Side-chain replacements in a nanobody against ribosomal protein eS24

The target is small ribosomal subunit protein eS24 from a Candidatus Bathyarchaeota archaeon.

Target sequence: MSVLKCQVMNERVNPLLGRREVEFIVHHKNAGTPSRYSIREYFSLNFNVPLEQVYVYSIDTRFGCGISRGIVHIYDTNDVAAKIVPTHIKIRNLKPDERKKYIEEIKRKNFKGKKS

Starting nanobody, numbered sequentially along the chain: QVQLVESGGGSVQAGGSLRLSCAASGKTSRIRRMGWFRQAPGKEREGVAALNVENGATYYADSVKGRFTVSLDNAKNTVYLQMNSLKPEDTALYYCAASFNPRSSSIDDYYFPYWGQGTQVTVSA

Modelled complex:
């Protein structure tokens, strides 16, 4: 059962960066703000493009707990996405578990070599 | 880059008929599914009918089967909803929706990212 009701509000092609820039809203009745990863999967599925070409750049809840607004970029190819997407956006678009593990590993490296 | 514009809404007495139209413009060659949804005051938006553009398969909510017919005019990029034997409970704001996703066999609004502004249908007793 899906509670994620997504609607495209605006769409712009950016040919210099090889991407489509999509402004969307999402209605999430009886649920909190959706994760970036779940929205990423939504656009991959419903725009029929590989997940590696879809990145959620922002998501913000401005209309209370039931509506969120955001921006997703959909790239022409995986190679273009890999070149253009900043590292912090790539990290934010990981599965929640994978993002948590990545952040903890970075903390360990910054702590100068302490291993489990 | 897909715009949907509904028309054909209005007021009719119970037992009457209306035909809704939804004209699509923009990147219409990418559209794989089109559908009709409705939302009555105080209720959740619900799927009414949908059509697979590639194979012509149609899907209907149980509440409208036998009364409503969805069809497509590919030359005009226009989907229609013929509504017959209308009842007061059919009163709602009717939305057209579109998707690039070929895989859905249902009328679940999850699969439709593009929406029109809606057209009002009012059925009086």
């Amino acid at each position: 059962m899906s509670v994620l009701k997504c609607q495209v509000m605006n769409e712009r092609v950016n040919p210099l960066l090889g991407r489509r820039e999509v402004e969307f809203i999402v209605h999430h009745k009886n649920a909190g703000t959706p994760s970036r990863y779940s929205i990423r999967e939504y656009f991959s599925l419903n725009f029929n493009v590989p997940l590696e070409q879809v990145y959620v750049y922002s998501i913000d809840t401005r209309f209370g707990c039931g509506i969120s607004r955001g921006i997703v970029h959909i790239y022409d190819t995986n190679d273009v996405a890999a070149k253009i997407v900043p590292t912090h956006i790539k990290i934010r678009n990981l599965k929640p578990d994978e993002r948590k593990k990545y952040i903890e590993e970075i903390k360990r490296k910054n702590f100068k070599g302490k291993k489990s | 880059q897909v715009q949907l514009v509904e028309s054909g809404g209005g007021s009719v007495q119970a037992g009457g008929s209306l035909r809704l139209s939804c004209a699509a413009s923009g990147k219409t060659s990418r559209i794989r599914r089109m559908g009709w949804f409705r939302q009555a005051p105080g209720k959740e938006r619900e799927g009414v009918a949908a059509l697979n553009v590639e194979n012509g398969a149609t899907y209907y909510a149980d509440s409208v089967k036998g009364r409503f017919t969805v069809s497509l005019d590919n030359a005009k990029n226009t989907v229609y909803l013929q509504m017959n034997s209308l009842k007061p409970e059919d009163t709602a704001l009717y939305y057209c929706a579109a998707s690039f996703n070929p895989r859905s066999s249902s009328i679940d609004d999850y699969y439709f990212p593009y929406w029109g502004q809606g057209t009002q249908v009012t059925v009086s007793a």

Every structure and binding outcome here is a computational prediction, not a measurement.

Does S99E+Y114W raise predicted binding? It doesn't; it lowers it sharply. In the starting design, our parent, CDR3 residue Ser99 only grazes target Asn46, while Tyr114 lies against target Val8, Glu11 and Phe47 and hydrogen-bonds to Glu11. Tryptophan is bulkier and lacks the hydroxyl, and glutamate brings a charge to the interface. The variant cannot be placed reliably on the target, and either replacement could be responsible.

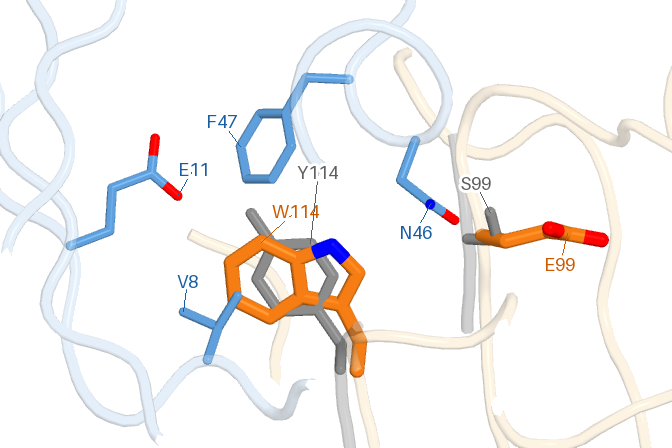
S99E+Y114W near target Val8, Glu11, Asn46 and Phe47, with old side chains in gray, new ones in orange and target residues in blue. The close-ups each come from a single predicted structure, whose polar contacts are dashed; the discussion ignores those that don't recur across predictions.

Could Y110N weaken the interaction? Yes, the predicted loss is large. The parent's Tyr110, also in CDR3, rests on target Leu4, Tyr42 and Leu45, with backbone hydrogen bonds to Tyr42 and Asn46. Small, polar asparagine probably cannot cover that largely hydrophobic patch, and no dependable pose emerges.

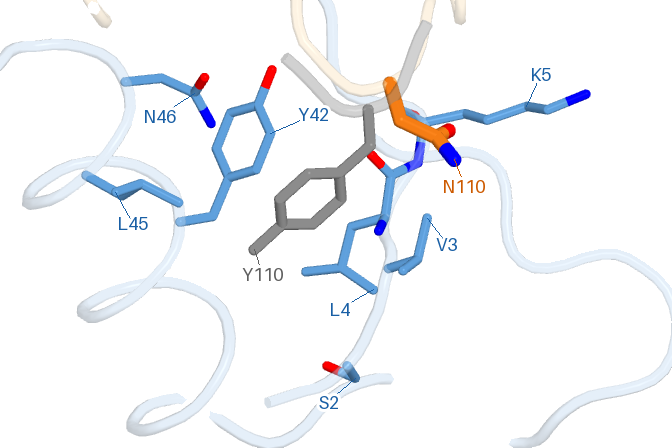
Y110N with target Leu4, Tyr42, Leu45 and Asn46.

Suppose we swap in P113Y. Is that an upgrade? No, it is modelled as a steep downgrade. The binder's Pro113 nestles against Tyr42, Asn46 and Phe47 on the target helix while its backbone hydrogen-bonds to that of Val8 on a target strand. A tyrosine ring may simply be too big for the space between them. The variant's placement becomes uncertain.

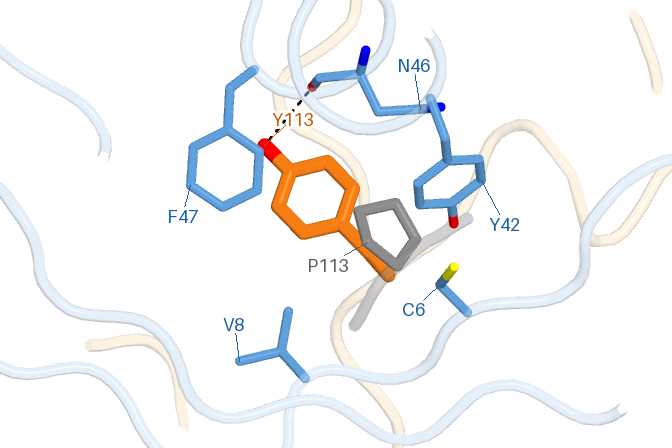
P113Y with target Val8, Tyr42, Asn46 and Phe47.

Does N101K help or harm? It harms predicted binding badly. Asn101 in CDR3 touches target Leu45 and Asn46 and hydrogen-bonds to the latter. Lysine trades a short, neutral amide for a long, charged chain, plausibly a poor match for these uncharged neighbors, and the complex is no longer clearly defined.

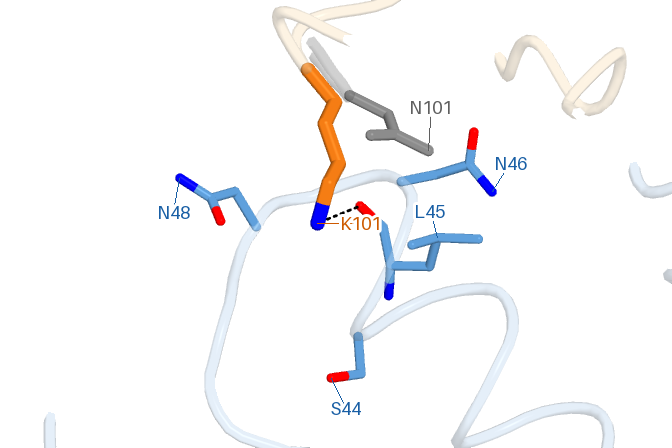
N101K with target Leu45, Asn46 and Asn48.

Can D109Y+Y110M raise binding? No, the prediction falls, with no trustworthy pose. The pair removes the salt bridge from the binder's Asp109 to target Lys5 and takes Tyr110's ring away from target Leu4, Tyr42 and Leu45. The drop is smaller than with Y110N, perhaps because methionine remains hydrophobic, but we cannot separate the two replacements.

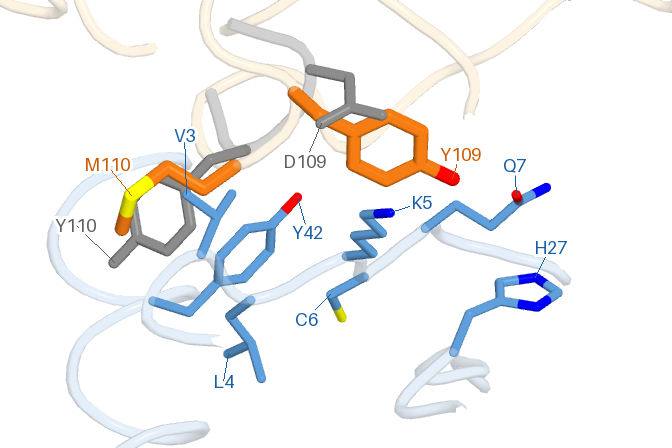
D109Y+Y110M with target Leu4, Lys5 and Tyr42.

Might Y114N weaken the interaction? Yes, it is expected to weaken it greatly. Asparagine can form hydrogen bonds, but it is probably too short to reach target Glu11 as the parent's tyrosine does, and it has no ring to lay against Val8 and Phe47. The variant finds no convincing position.

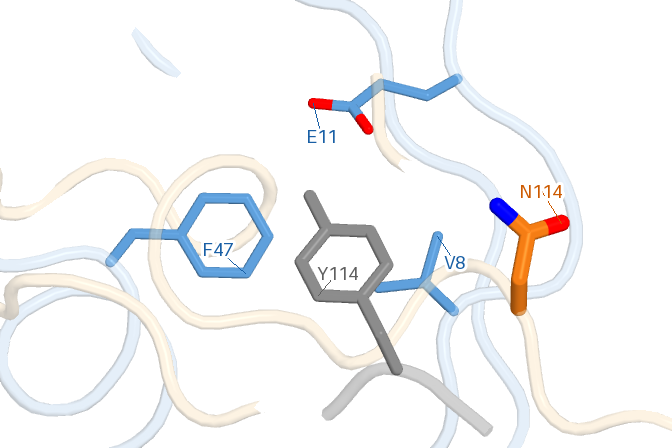
Y114N laid onto the parent's pose, with target Val8, Glu11 and Phe47.

Would Y111T be an upgrade? No, it is a major downgrade in the prediction, leaving the pose unresolved. The binder's Tyr111 leans on just one target residue, Leu45. Threonine may be too short to cover that leucine, or the ring may also support CDR3's shape. A residue with few partners can still matter a great deal.

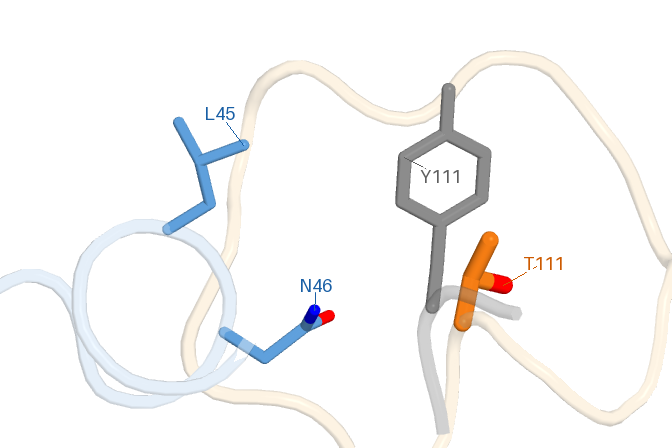
Y111T with target Leu45 and Asn46.

Does R103Y+Y114R help the binder or harm it? It does severe harm to modelled binding. Arg103 in CDR3 only brushes target Leu45, whereas Tyr114 is well engaged. Arginine at 114 could in principle pair with target Glu11, but no reliable pose supports that idea. Given Y114N, losing the tyrosine is the likelier cause, although R103Y is untested alone.

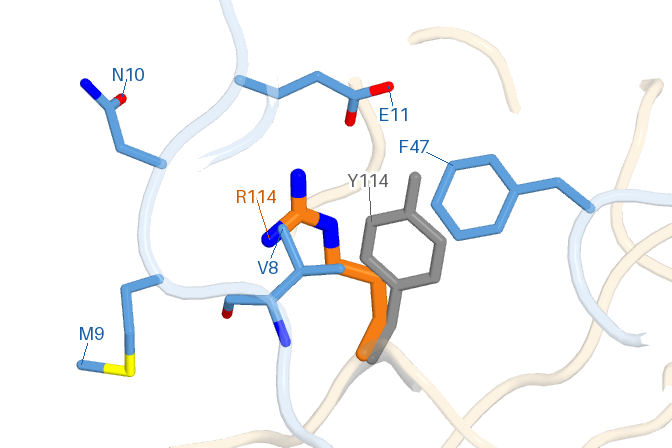
Y114R from this variant, laid onto the parent's pose, with target Val8, Glu11 and Phe47.

Does R30D+Y111K raise binding? It doesn't; predicted binding plunges and the placement is unclear. Arg30 in CDR1 hydrogen-bonds to the backbone of target Phe47 but sits near the like-charged Arg20. Aspartate could ease that repulsion, yet would forfeit the bond. Meanwhile, lysine at 111 puts a charge where a ring covered target Leu45. Both replacements could contribute.

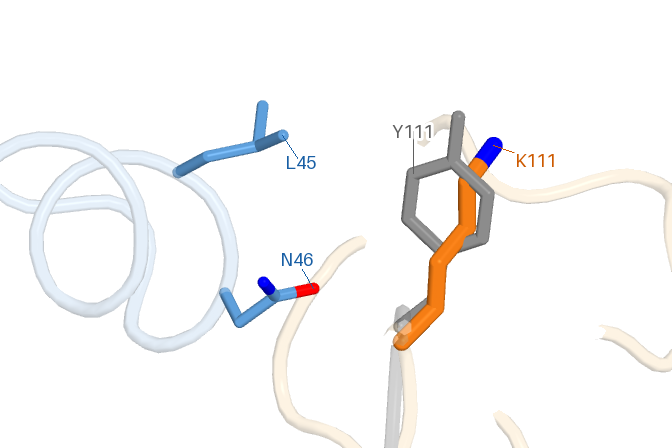
Y111K from this variant, with target Leu45 and Asn46.

Could F100H weaken the interaction? Yes, it likely does, though less drastically than most replacements so far. Phe100 in CDR3 lies against target Phe47. Histidine keeps a ring but makes it polar, and the pose becomes doubtful, suggesting that this spot wants a hydrophobic side chain. The starting design remains the parent.

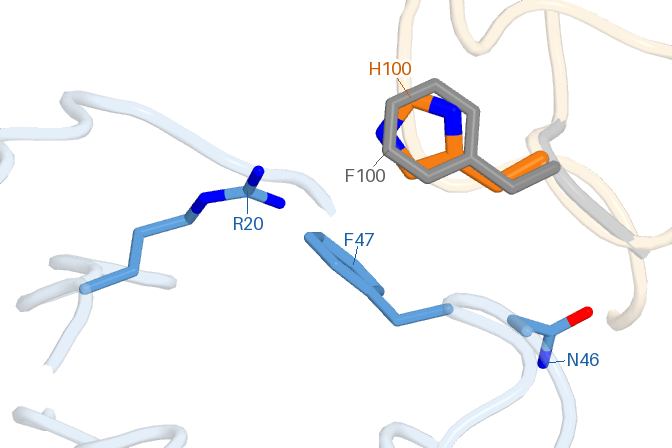
F100H with target Arg20, Asn46 and Phe47.

Suppose we introduce R32K. Is that an upgrade? Yes, a predicted upgrade. Neither arginine nor lysine at this CDR1 position makes lasting contact with the target, and elsewhere the salt bridge from the binder's Asp109 to target Lys5 disappears. The contacts do not explain the gain, though they suggest that bridge is dispensable. This variant becomes the parent.

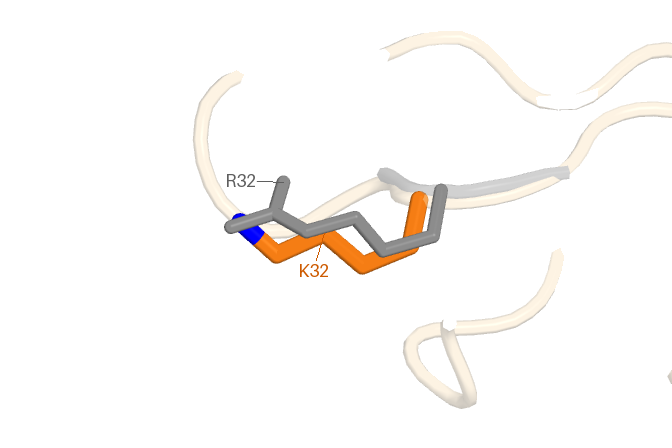
R32K, with no target residue close enough to be drawn.

Does Y114H help or harm? It harms, and the predicted loss is heavy. In the new parent, Tyr114 still touches target Val8 and Phe47 and hydrogen-bonds to Glu11. Histidine is aromatic and can donate a hydrogen bond, yet the variant has no settled pose. The site seems to need tyrosine's particular combination of reach, ring and hydroxyl.

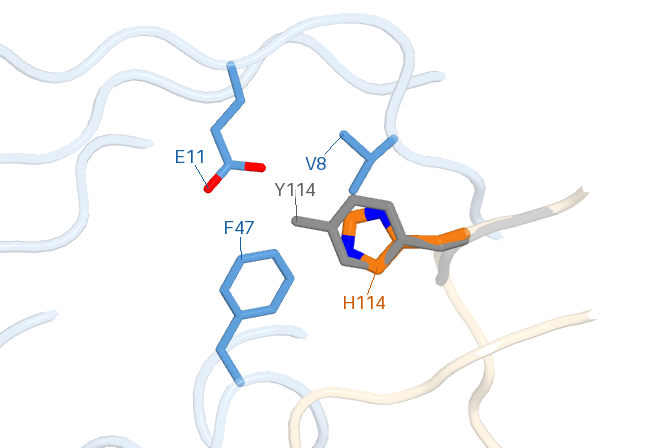
Y114H laid onto the parent's pose, with target Val8, Glu11 and Phe47.

Will Y110D raise binding? No, the prediction drops steeply. The parent's Tyr110 lies on target Leu4 and Tyr42, with backbone hydrogen bonds to Tyr42 and Asn46. Aspartate, like asparagine, offers little nonpolar surface, and burying its charge would probably be costly. The binder's position is again uncertain.

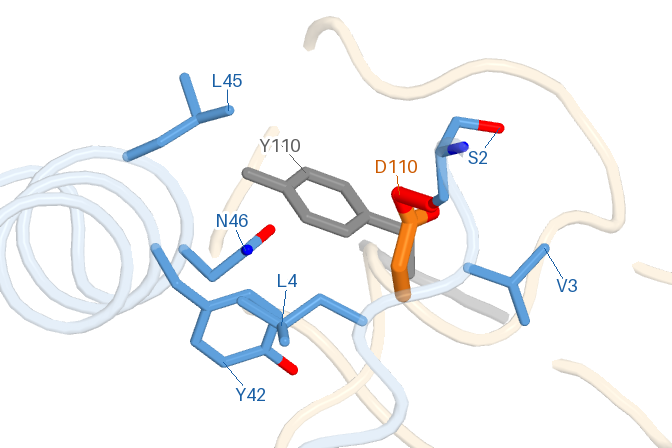
Y110D with target Leu4, Tyr42, Leu45 and Asn46.

Could P102F+Y114H weaken the interaction? Yes, it is expected to weaken it severely, and no credible pose results. The binder's Pro102 touches target Asn48, and phenylalanine would add bulk while releasing proline's restraint on the loop. But Y114H alone already causes a large loss, so we learn only that P102F does not rescue it.

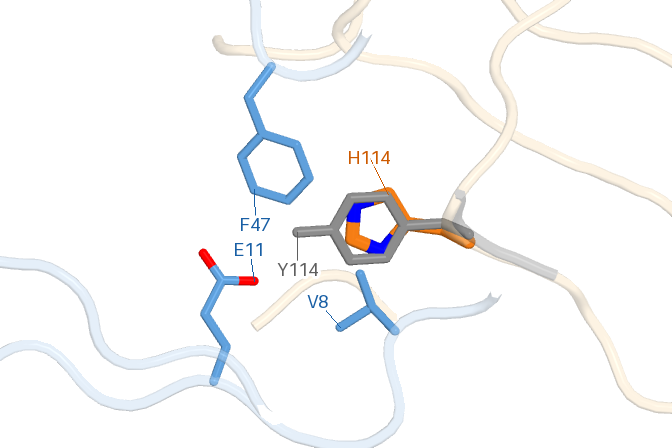
Y114H from this variant, laid onto the parent's pose, with target Val8, Glu11 and Phe47.

Would swapping in Y110N+Y111F be an upgrade? No, it is a large computed downgrade, with the placement in doubt. Phenylalanine at 111 retains a ring that could meet target Leu45, but asparagine at 110 gives up the one covering Leu4 and Tyr42. Y110N was very damaging in the earlier parent, so it could account for this result, leaving Y111F unjudged.

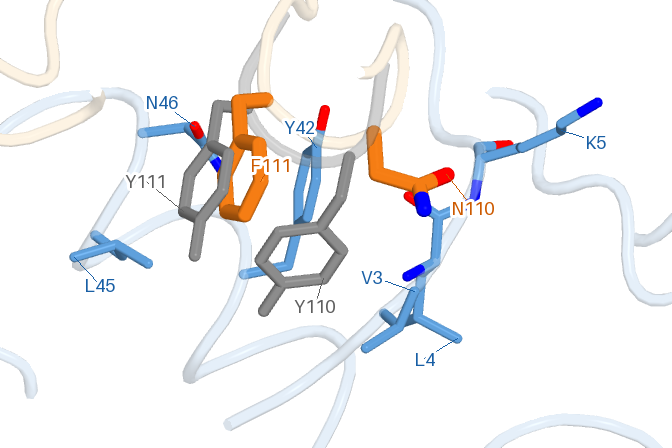
Y110N+Y111F with target Leu4, Tyr42, Leu45 and Asn46.

Does S99T+P113V help or harm? It helps predicted binding. Where the binder's Ser99 only grazed target Asn46, Thr99 hydrogen-bonds to it. Val113 keeps proline's backbone bond to target Val8 and its contacts with Tyr42, Asn46 and Phe47, so a compact hydrophobic residue appears to fit where tyrosine does not.

The rest of CDR3 adjusts too. Tyr110 regains contact with target Leu45, Phe112 takes over from it in making a backbone hydrogen bond to target Tyr42, and Asn101 loses its bond to target Asn46. Neither replacement can claim the credit alone. Both join R32K in the parent.

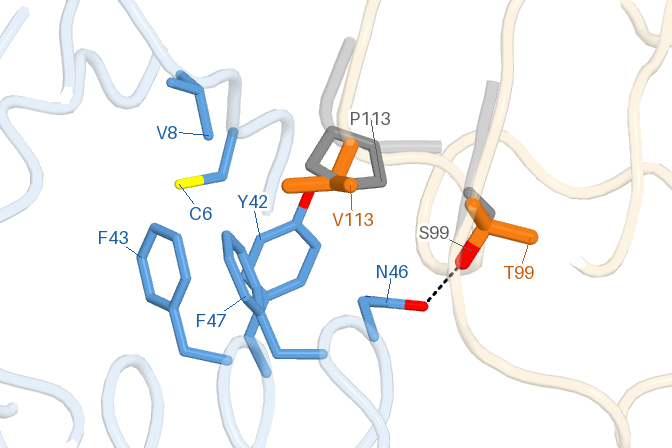
S99T+P113V with target Val8, Tyr42, Phe43, Asn46 and Phe47.

Does F100L+S104Y raise binding? It does, according to the prediction, and both replacements are kept. The binder's Leu100 preserves the contact with target Phe47 and the backbone bond to Asn46 that Phe100 makes in the parent. Set beside F100H, this suggests that hydrophobicity matters more there than a ring. Ser104 in CDR3 has no stable partner, whereas Tyr104 reaches target Leu45.

Elsewhere, the binder's Thr99 and Asn101 gain hydrogen bonds to the backbones of target Asn46 and Leu45, respectively. Arg30 exchanges its bond to target Phe47 for a salt bridge with Glu11, Lys27 no longer sits near the like-charged target Arg20, and Pro102 leaves target Asn48. The gain belongs to the pair, since neither is tested separately.

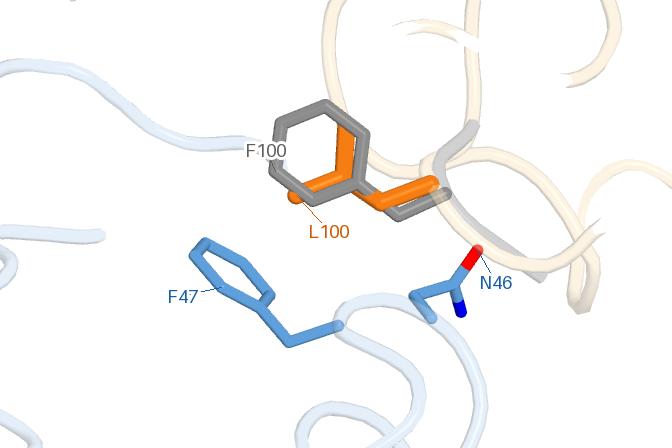
F100L from this variant, with target Asn46 and Phe47.

The best design overall carries R32K+S99T+F100L+S104Y+P113V. It is predicted to bind far better than the starting nanobody, with a confidently modelled interface.

Final sequence: QVQLVESGGGSVQAGGSLRLSCAASGKTSRIKRMGWFRQAPGKEREGVAALNVENGATYYADSVKGRFTVSLDNAKNTVYLQMNSLKPEDTALYYCAATLNPRYSSIDDYYFVYWGQGTQVTVSA

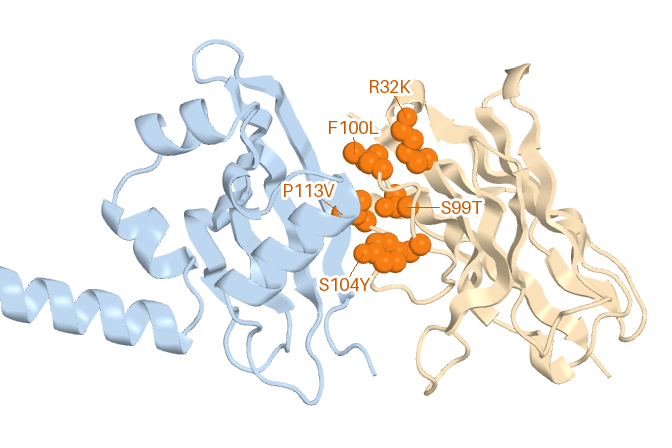
The whole final complex, with the target in pale blue, the binder in pale orange and side chains that differ from the start as orange spheres.

So what does this target want? The predictions favor a CDR3 that covers the target helix from Tyr42 to Phe47 and the neighboring strand around Val8 and Glu11. On the binder, they favor tyrosine at 110 over target Leu4 and Tyr42, at 111 against Leu45, and at 114 beside Val8, where it can hydrogen-bond to Glu11. They favor a hydrophobic residue at 100 against target Phe47, a compact one such as valine at 113, and asparagine at 101 near Asn46. Threonine at 99, hydrogen-bonding to Asn46, and an added tyrosine at 104, on Leu45, each belong to a favorable pair. Lysine at 32 is preferred for reasons the contacts do not reveal.

The predictions argue against small polar or charged side chains at 110 and 111, histidine at 100, lysine at 101, a large ring at 113, and every substitute tried for Tyr114. Above all, they favor keeping the target's hydrophobic patches covered while preserving the hydrogen bonds to its Asn46 and the backbone of its Val8.